Mutations in a minibinder against a tetratricopeptide repeat protein

The target is a tetratricopeptide repeat protein from Cryptobacteroides, or possibly one domain of it.

Target sequence: MTEKSSNNEPGSAAQWYDLGCIYRKRGEFGHAVNAFRTAAEVAGEQLALLEDGPEKKALSAIREKAEASVGLVLRITGFVNKDLMNP

Starting binder: SSEKEEIKRSKERAKRAAKKVKDYLIKNAKSEKERKRAERFYKRFLDFLEKHKDSLDLVETKLALAEKLESKTEKADKDKPLTLDELLEDIRNQ

The two are predicted to dock like this:
């Protein structure tokens, strides 16, 4: 998919998640959603390869946070239009 | 404690930014309907902040939205002021 690993770019789910948070705080909401979705995709692919244990649990938490963050941004930007314009 | 203080500062910044956006929209409104929409925008913005006052993520995201909108009003051509619809449309394209 879109995942590529390099020393100077996000390659782990955690790194993609952190980048999404930076974009969200900057108000770059399209970039934030893309980064959070990428974090969830990378996490999901790696979770399929892990046995139950602390590594799997930690990565599952990242996936969950990333998916929740996508929902948060979409709700705020999508609901902002509806909340602000449709009383 | 530090998170609670950050939430409080972020709420105050968001309220200030949202109020400036409302004032800009009211100043440039061409109808009573547009003025009422600007006031509703601000009221719903404040209601959101109060409803979610314990969530740093939600407050910070709303702050980022408000400050982005404020920045666009400050950069707008004074001869061609932006409407609320135009401000929000630009945000969706980020």
């Amino acid at each position: 998919m879109t995942e590529k690993s390099s020393n100077n770019e996000p390659g782990s789910a955690a790194q993609w998640y952190d980048l999404g948070c930076i974009y969200r705080k900057r108000g770059e909401f399209g970039h934030a959603v893309n980064a959070f979705r990428t974090a969830a995709e990378v996490a999901g692919e790696q979770l399929a390869l892990l046995e139950d244990g602390p590594e799997k649990k930690a990565l599952s938490a990242i996936r969950e946070k990333a998916e929740a963050s996508v929902g948060l941004v979409l709700r705020i930007t999508g609901f902002v239009n509806k909340d602000l314009m449709n009383p | 404690s530090s998170e609670k203080e950050e939430i409080k500062r972020s709420k105050e910044r968001a309220k200030r930014a949202a109020k400036k956006v409302k004032d800009y929209l009211i100043k440039n409104a061409k109808s009573e309907k547009e003025r009422k929409r600007a006031e509703r925008f601000y009221k719903r913005f404040l209601d959101f902040l109060e409803k979610h006052k314990d969530s740093l993520d939600l407050v910070e995201t709303k702050l980022a939205l408000a400050e982005k909108l404020e920045s666009k009003t400050e950069k707008a051509d004074k001869d061609k002021p932006l409407t609320l619809d135009e401000l929000l449309e630009d945000i969706r394209n980020q």

All structures and effects described here come from computational prediction, and none has been measured.

1. The first variant changes binder leucine 65 to isoleucine. This third-helix leucine rests against target Phe29 and Val80. With the mutation applied, contact with the target should persist essentially unchanged, so the starting design remains the running best. Isoleucine keeps Phe29 but loses Val80, while salt bridges form from binder Arg44 to target Asp83 and from binder Glu60 to target Arg24. A hydrocarbon side chain of the same size is probably an adequate cover for the aromatic ring.

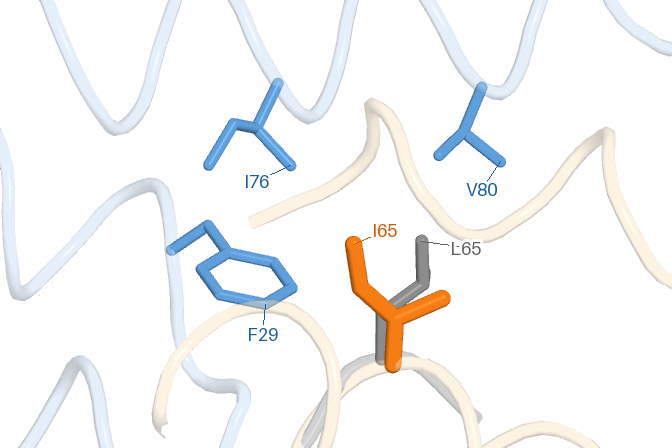
Leucine 65 to isoleucine beside target Phe29, Ile76 and Val80, with the old side chain gray, the new one orange and target residues blue. Throughout, dashed lines are the polar contacts of just the one model drawn; only those that persist from model to model count as bonds in the text.

2. Binder lysine 68, which lies against Gly27 in a target loop, goes to glutamate. This yields a binder predicted to grip the target less firmly than the running best, and it is set aside. The variant has no reliable placement on the target, so contacts cannot explain the loss. One possibility is that a negative charge sits poorly near the loop's backbone oxygens and target Glu28.

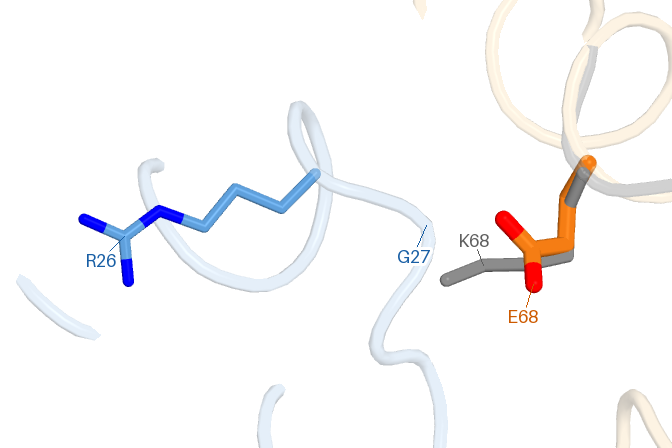
Lysine 68 to glutamate, with target Arg26 and Gly27.

3. Two mutations come together, leucine 65 to aspartate and lysine 68 to proline. The leucine covers target Phe29 and Val80, and the lysine meets target Gly27. Their predicted effect on binding, judged against the running best, is a reduction, and neither is kept. The complex is too uncertain to supply contacts. Either could be responsible, since aspartate brings charge to a nonpolar patch and proline tends to break a helix.

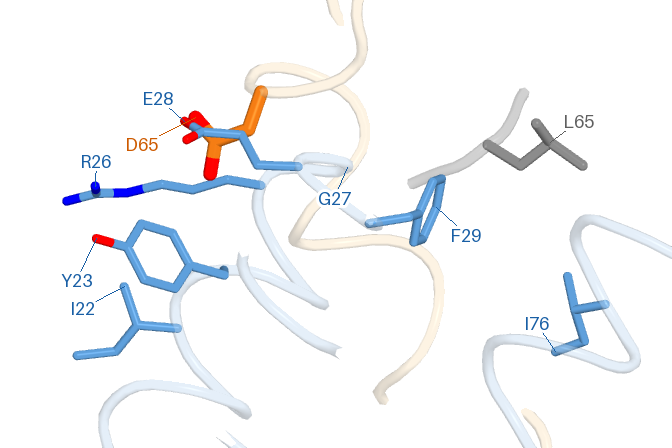
Leucine 65 to aspartate, overlaid on the earlier design's pose near target Arg26, Gly27, Phe29 and Ile76.

4. On the binder's second helix, arginine 44 goes to glutamate. The arginine hydrogen-bonds to the backbone of target Asp83 and touches target Pro87. After this charge reversal, binding should stay about level, and the running best stands. Glutamate makes no lasting contact with the target, which suggests that the arginine's interactions contribute little in this design.

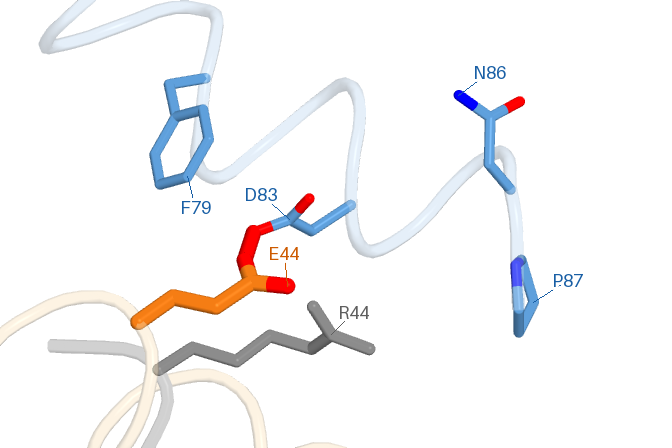
Arginine 44 to glutamate, with target Phe79, Asp83, Asn86 and Pro87.

5. This variant combines arginine 40 to lysine with arginine 92 to leucine. The arginines lie against target Pro87 and Asn81, respectively. The resulting binder is expected to hold about as firmly as the running best and is not adopted. Lys40 only grazes Pro87, while Leu92 reaches target Phe29, Leu74 and Thr77. Gains and losses may cancel, or neither position may matter much.

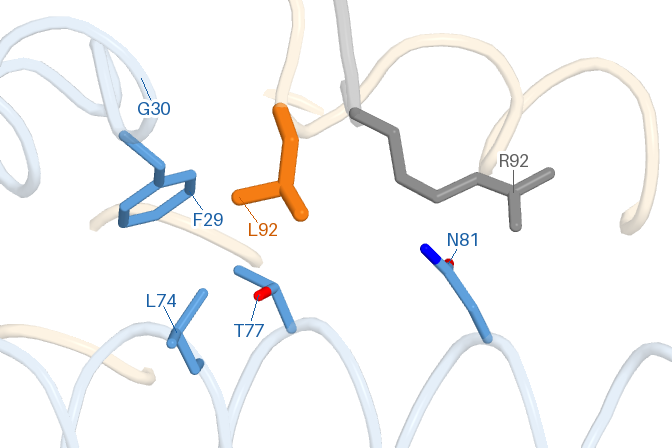
Arginine 92 to leucine, with target Phe29, Leu74, Thr77 and Asn81.

6. Leucine 65 to arginine is paired with glutamine 94 to arginine. The leucine contacts target Phe29 and Val80, and the glutamine, the binder's last residue, forms backbone hydrogen bonds with target Gly30 and His31. The computed effect is a reduction in binding, so the pair is dropped. No dependable arrangement of the chains emerges. Charge against the Phe29 patch is a plausible cause, though the two mutations cannot be separated.

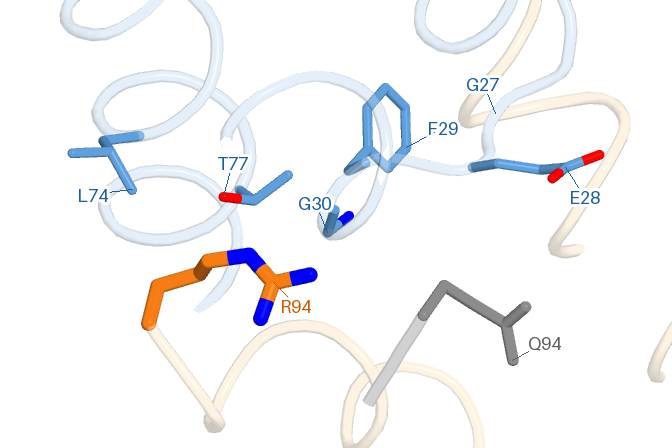
Glutamine 94 to arginine, superimposed on the earlier design's pose near target Gly27, Glu28, Phe29 and Gly30.

7. The next mutation is glutamine 94 to asparagine, at the residue whose backbone pairs with target Gly30 and His31. When it is applied, binding should hold steady, leaving the running best in place. Asparagine preserves the pairing and adds a hydrogen bond from its backbone to His31. Shortening the side chain probably matters little because the main chain makes these bonds.

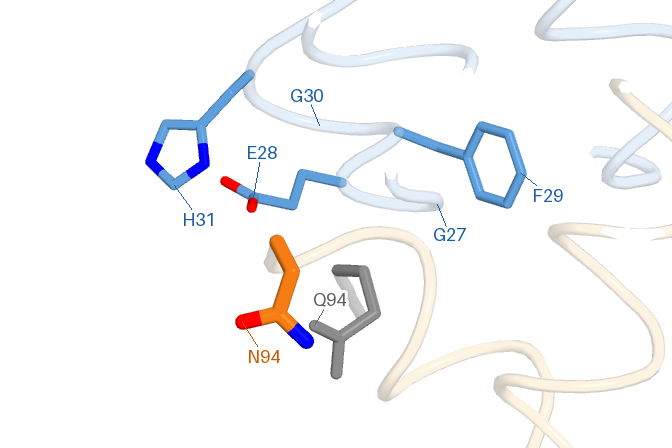
Glutamine 94 to asparagine, with target residues Gly27 through His31.

8. The same backbone link to target Gly30 and His31 is involved in glutamine 94 to threonine. This gives a binder predicted to grip just as firmly as the running best, which is retained. Threonine bonds through its backbone to His31 but no longer to Gly30, and binder Phe48 picks up target Phe79. The terminus appears to tolerate some variety in polar side chains.

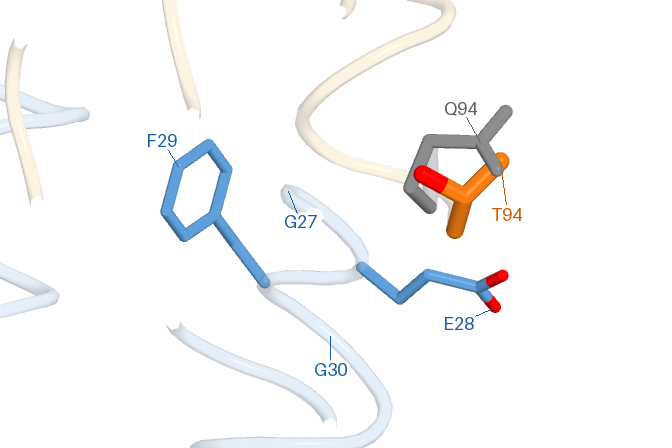
Glutamine 94 to threonine, with target residues Gly27 through Gly30.

9. In the third helix, binder leucine 58 goes to alanine. The leucine sits against target Leu72. The predicted effect on binding is an improvement, and this variant becomes the running best. Alanine only brushes target Leu72 and Ile76. Elsewhere, binder Ala64 reaches target Phe29, binder Arg44 forms a salt bridge with target Asp83, and binder His52 hydrogen-bonds to target Arg75, although binder Thr61 loses Leu72 and its hydrogen bond to target Arg24. Removing bulk may let the helices settle more favorably.

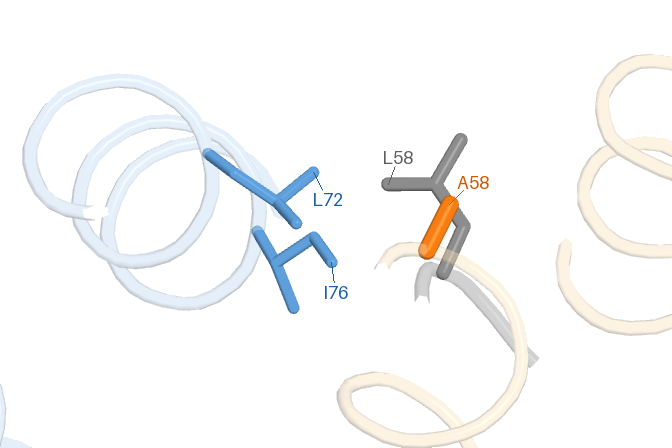
Leucine 58 to alanine, with target Leu72 and Ile76.

10. Leucine 65 to glutamate is made together with isoleucine 91 to alanine. Both original residues touch target Phe29, and the isoleucine, on the fourth helix, also meets target Thr77. With these mutations, contact with the target should weaken greatly, and they are discarded. The prediction settles on no trustworthy complex. A likely reason is that Phe29 loses nonpolar cover from both helices while gaining a charged neighbor.

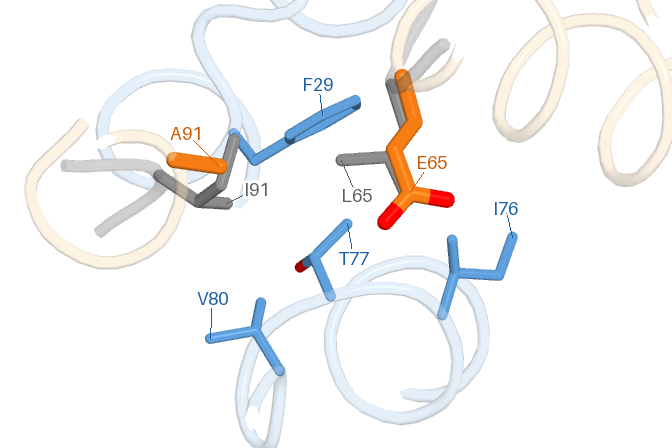
Leucine 65 to glutamate and isoleucine 91 to alanine, with target Phe29, Ile76, Thr77 and Val80.

11. Alanine 17 to serine alters a first-helix residue that has no regular contact with the target. The variant is expected to bind about as firmly as the running best and is not carried forward. Serine also stays clear of the interface. The hydrogen bond from binder His52 to target Arg75 disappears, so that bond seems dispensable.

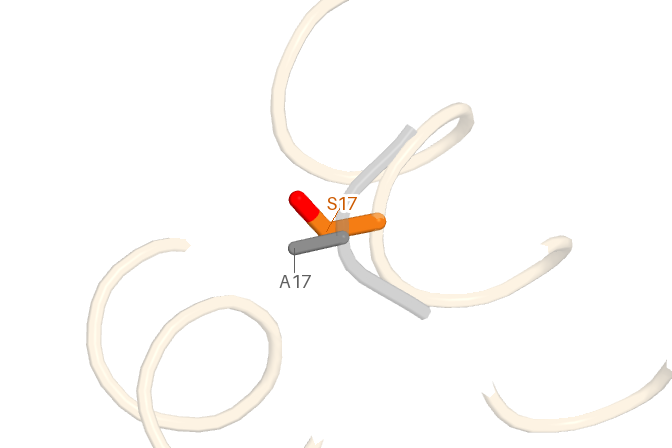
Alanine 17 to serine, with no target residue near enough to be drawn.

12. Binder threonine 61, which lies against target Arg24 and Ile76, goes to serine. The modelled effect is a reduction in binding, and threonine stays. Serine still touches Arg24 and gains a hydrogen bond to it, but loses Ile76, and the bond from binder His52 to target Arg75 also lapses. Threonine's methyl group probably fills this partly nonpolar site in a way that an added hydrogen bond cannot replace.

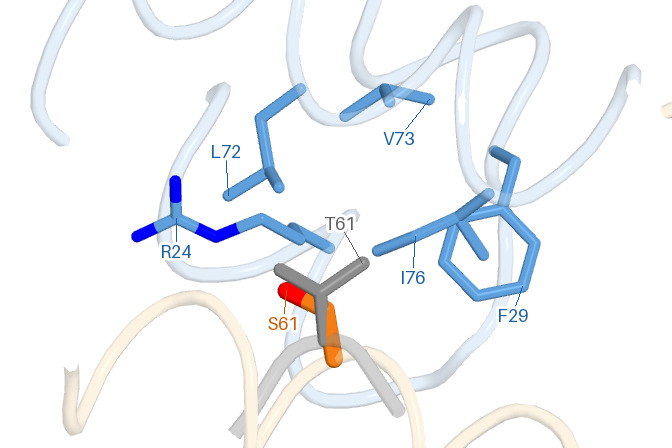
Threonine 61 to serine, with target Arg24, Phe29, Leu72 and Ile76.

13. Lysine 68 to arginine is combined with glutamine 94 to serine. In the running best, the lysine only skims target Arg26 and Gly27, and the glutamine lies loosely along target Gly27 through His31. With both applied, contact should strengthen, making this the new running best. Arg68 hydrogen-bonds to the backbone of Gly27, and Ser94 restores backbone bonds with Gly30 and His31. Arginine's guanidinium suits an exposed backbone oxygen, and a small terminal residue may approach the loop more easily, but neither mutation can be credited alone.

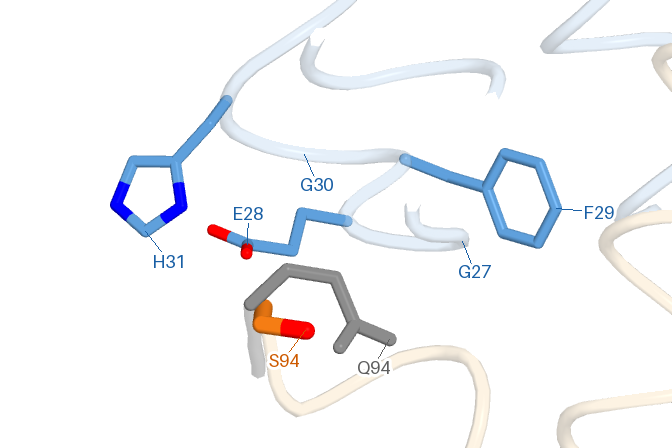
Glutamine 94 to serine, with target residues Gly27 through His31.

14. Threonine 61 to serine now accompanies aspartate 85 to asparagine. The threonine contacts target Arg24 and Ile76, while the aspartate has no consistent target partner. This yields a binder predicted to grip far less firmly, and the running best is unchanged. Ser61 keeps both neighbors and Asn85 touches target Leu84, but binder Ala64 loses target Phe29 and binder Ile91 loses target Thr77. Variant 12 suggests that serine contributes, though the contacts do not explain so large a drop.

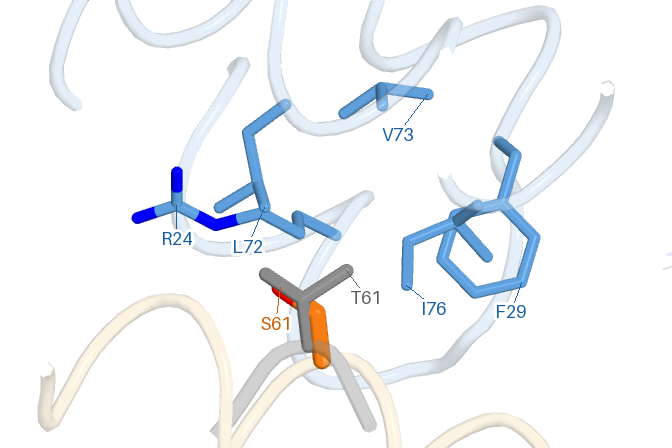
Threonine 61 to serine, with target Arg24, Phe29, Val73 and Ile76.

15. This variant joins alanine 64 to methionine with serine 94 to threonine. The alanine sits against target Lys25 and Phe29, and the serine bonds through its backbone to target Gly30 and His31. The predicted effect is a large reduction in binding, and both mutations are dropped. Met64 keeps the alanine's neighbors and adds target Gly27, while Thr94 retains the backbone pairing but loses a further bond to His31. Threonine was tolerated in variant 8, so crowding by methionine is the likelier cause, although that earlier design was different.

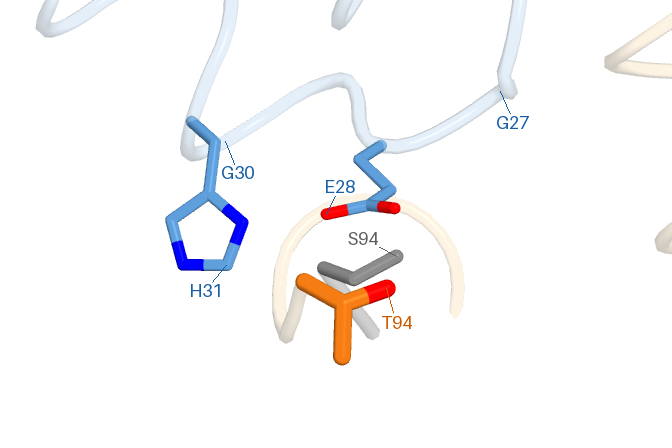
Serine 94 to threonine, with target Gly27, Glu28, Gly30 and His31.

16. Arginine 44 to lysine comes with lysine 62 to methionine. The old residues make only glancing contact, with target Pro87 and Ile76 respectively. When the pair is applied, binding should strengthen, and the variant takes over as the running best. Lys44 lies along target Phe79 and Pro87 and forms a salt bridge with target Asp83. Met62 settles against Ile76 and Phe79, and binder Phe41 gains target Leu84. Methionine plausibly suits this nonpolar face better than a charged residue does, but the gain belongs to the pair.

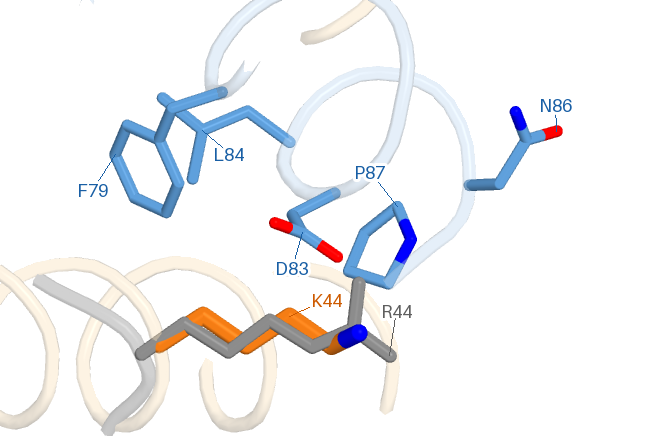
Arginine 44 to lysine, with the old binder overlaid on the new pose beside target Phe79, Asp83, Leu84 and Pro87.

17. Leucine 65 to methionine is paired with serine 94 to asparagine. The leucine covers target Phe29 and Val80. The serine touches target Glu28 and hydrogen-bonds to His31 and the backbone of Gly27 and Phe29. The resulting binder is expected to hold less firmly than the running best and is set aside. Met65 keeps the same partners, and Asn94 bonds with Phe29 through His31 but lets go of Gly27. Methionine's flexibility or that missing bond could be the cost, though such similar contacts offer little explanation.

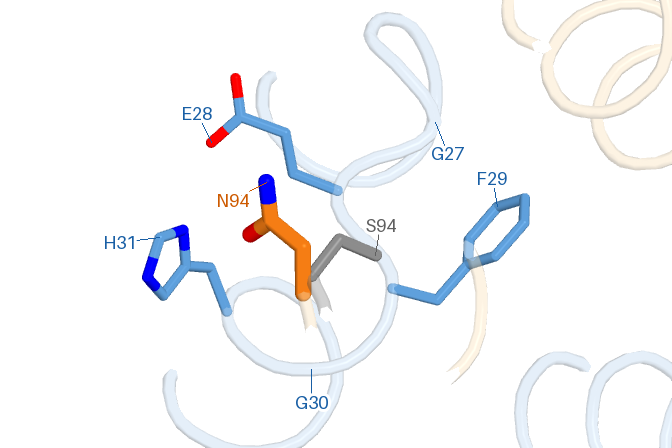
Serine 94 to asparagine, with target residues Gly27 through His31.

18. Glutamate 60 to valine is made alongside alanine 64 to tryptophan. The glutamate grazes target Lys25, and the alanine rests against it. The computed effect is a large reduction in binding, so neither is kept. Val60 does not engage the target, while Trp64 spreads over target Arg26, Gly27 and Phe29. Binder Leu65 loses target Phe29 and Val80, and binder Thr61 loses target Arg24. The bulky ring probably wedges the third helix away, although removing an acid near the basic target residues may also contribute.

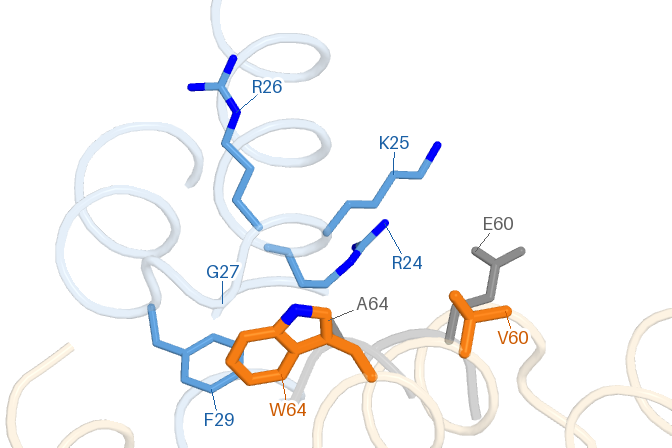
Alanine 64 to tryptophan and glutamate 60 to valine, with target Arg24, Lys25, Arg26, Gly27 and Phe29.

The best design overall is variant 16, which is predicted to bind far better than the starting binder and has a confidently modelled interface. It carries arginine 44 to lysine, leucine 58 to alanine, lysine 62 to methionine, lysine 68 to arginine and glutamine 94 to serine.

Final binder: SSEKEEIKRSKERAKRAAKKVKDYLIKNAKSEKERKRAERFYKKFLDFLEKHKDSLDAVETMLALAERLESKTEKADKDKPLTLDELLEDIRNS

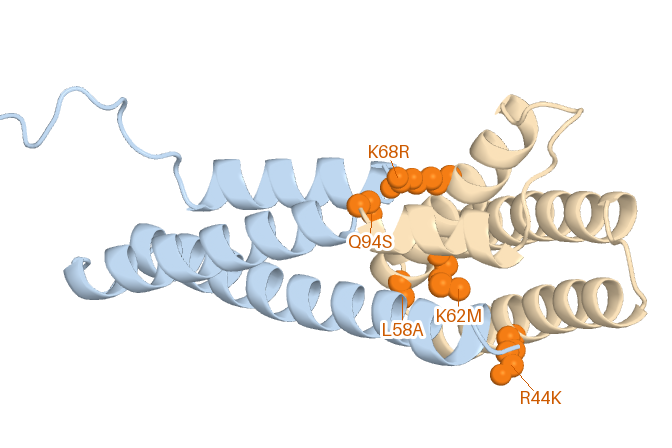
The whole final complex, with the target pale blue, the binder pale orange and side chains that differ from the start shown as orange spheres.

The predictions favor a binder that covers the target's nonpolar patch of Phe29, Ile76, Phe79 and Val80 with closely fitted side chains. Binder Leu65 and Ile91 flank Phe29, Phe48 and Met62 cover Ile76 and Phe79, and threonine does better than serine at position 61. Small residues suit binder positions 58 and 64, where alanine appears to leave room for the third helix to seat.

Around that patch, the favored design uses polar partners. Binder Asp57 pairs with target Arg24, and binder Lys44 with target Asp83, though position 44 tolerated an acid in the starting design. Binder Arg68 and a small terminal Ser94 hydrogen-bond to the target backbone from Gly27 to His31. On these predictions, a design should avoid glutamate at position 68 and serine at 61. Charge at 65 and bulk at 64 are also best avoided, since both lowered predicted binding every time they appeared, although always alongside another mutation.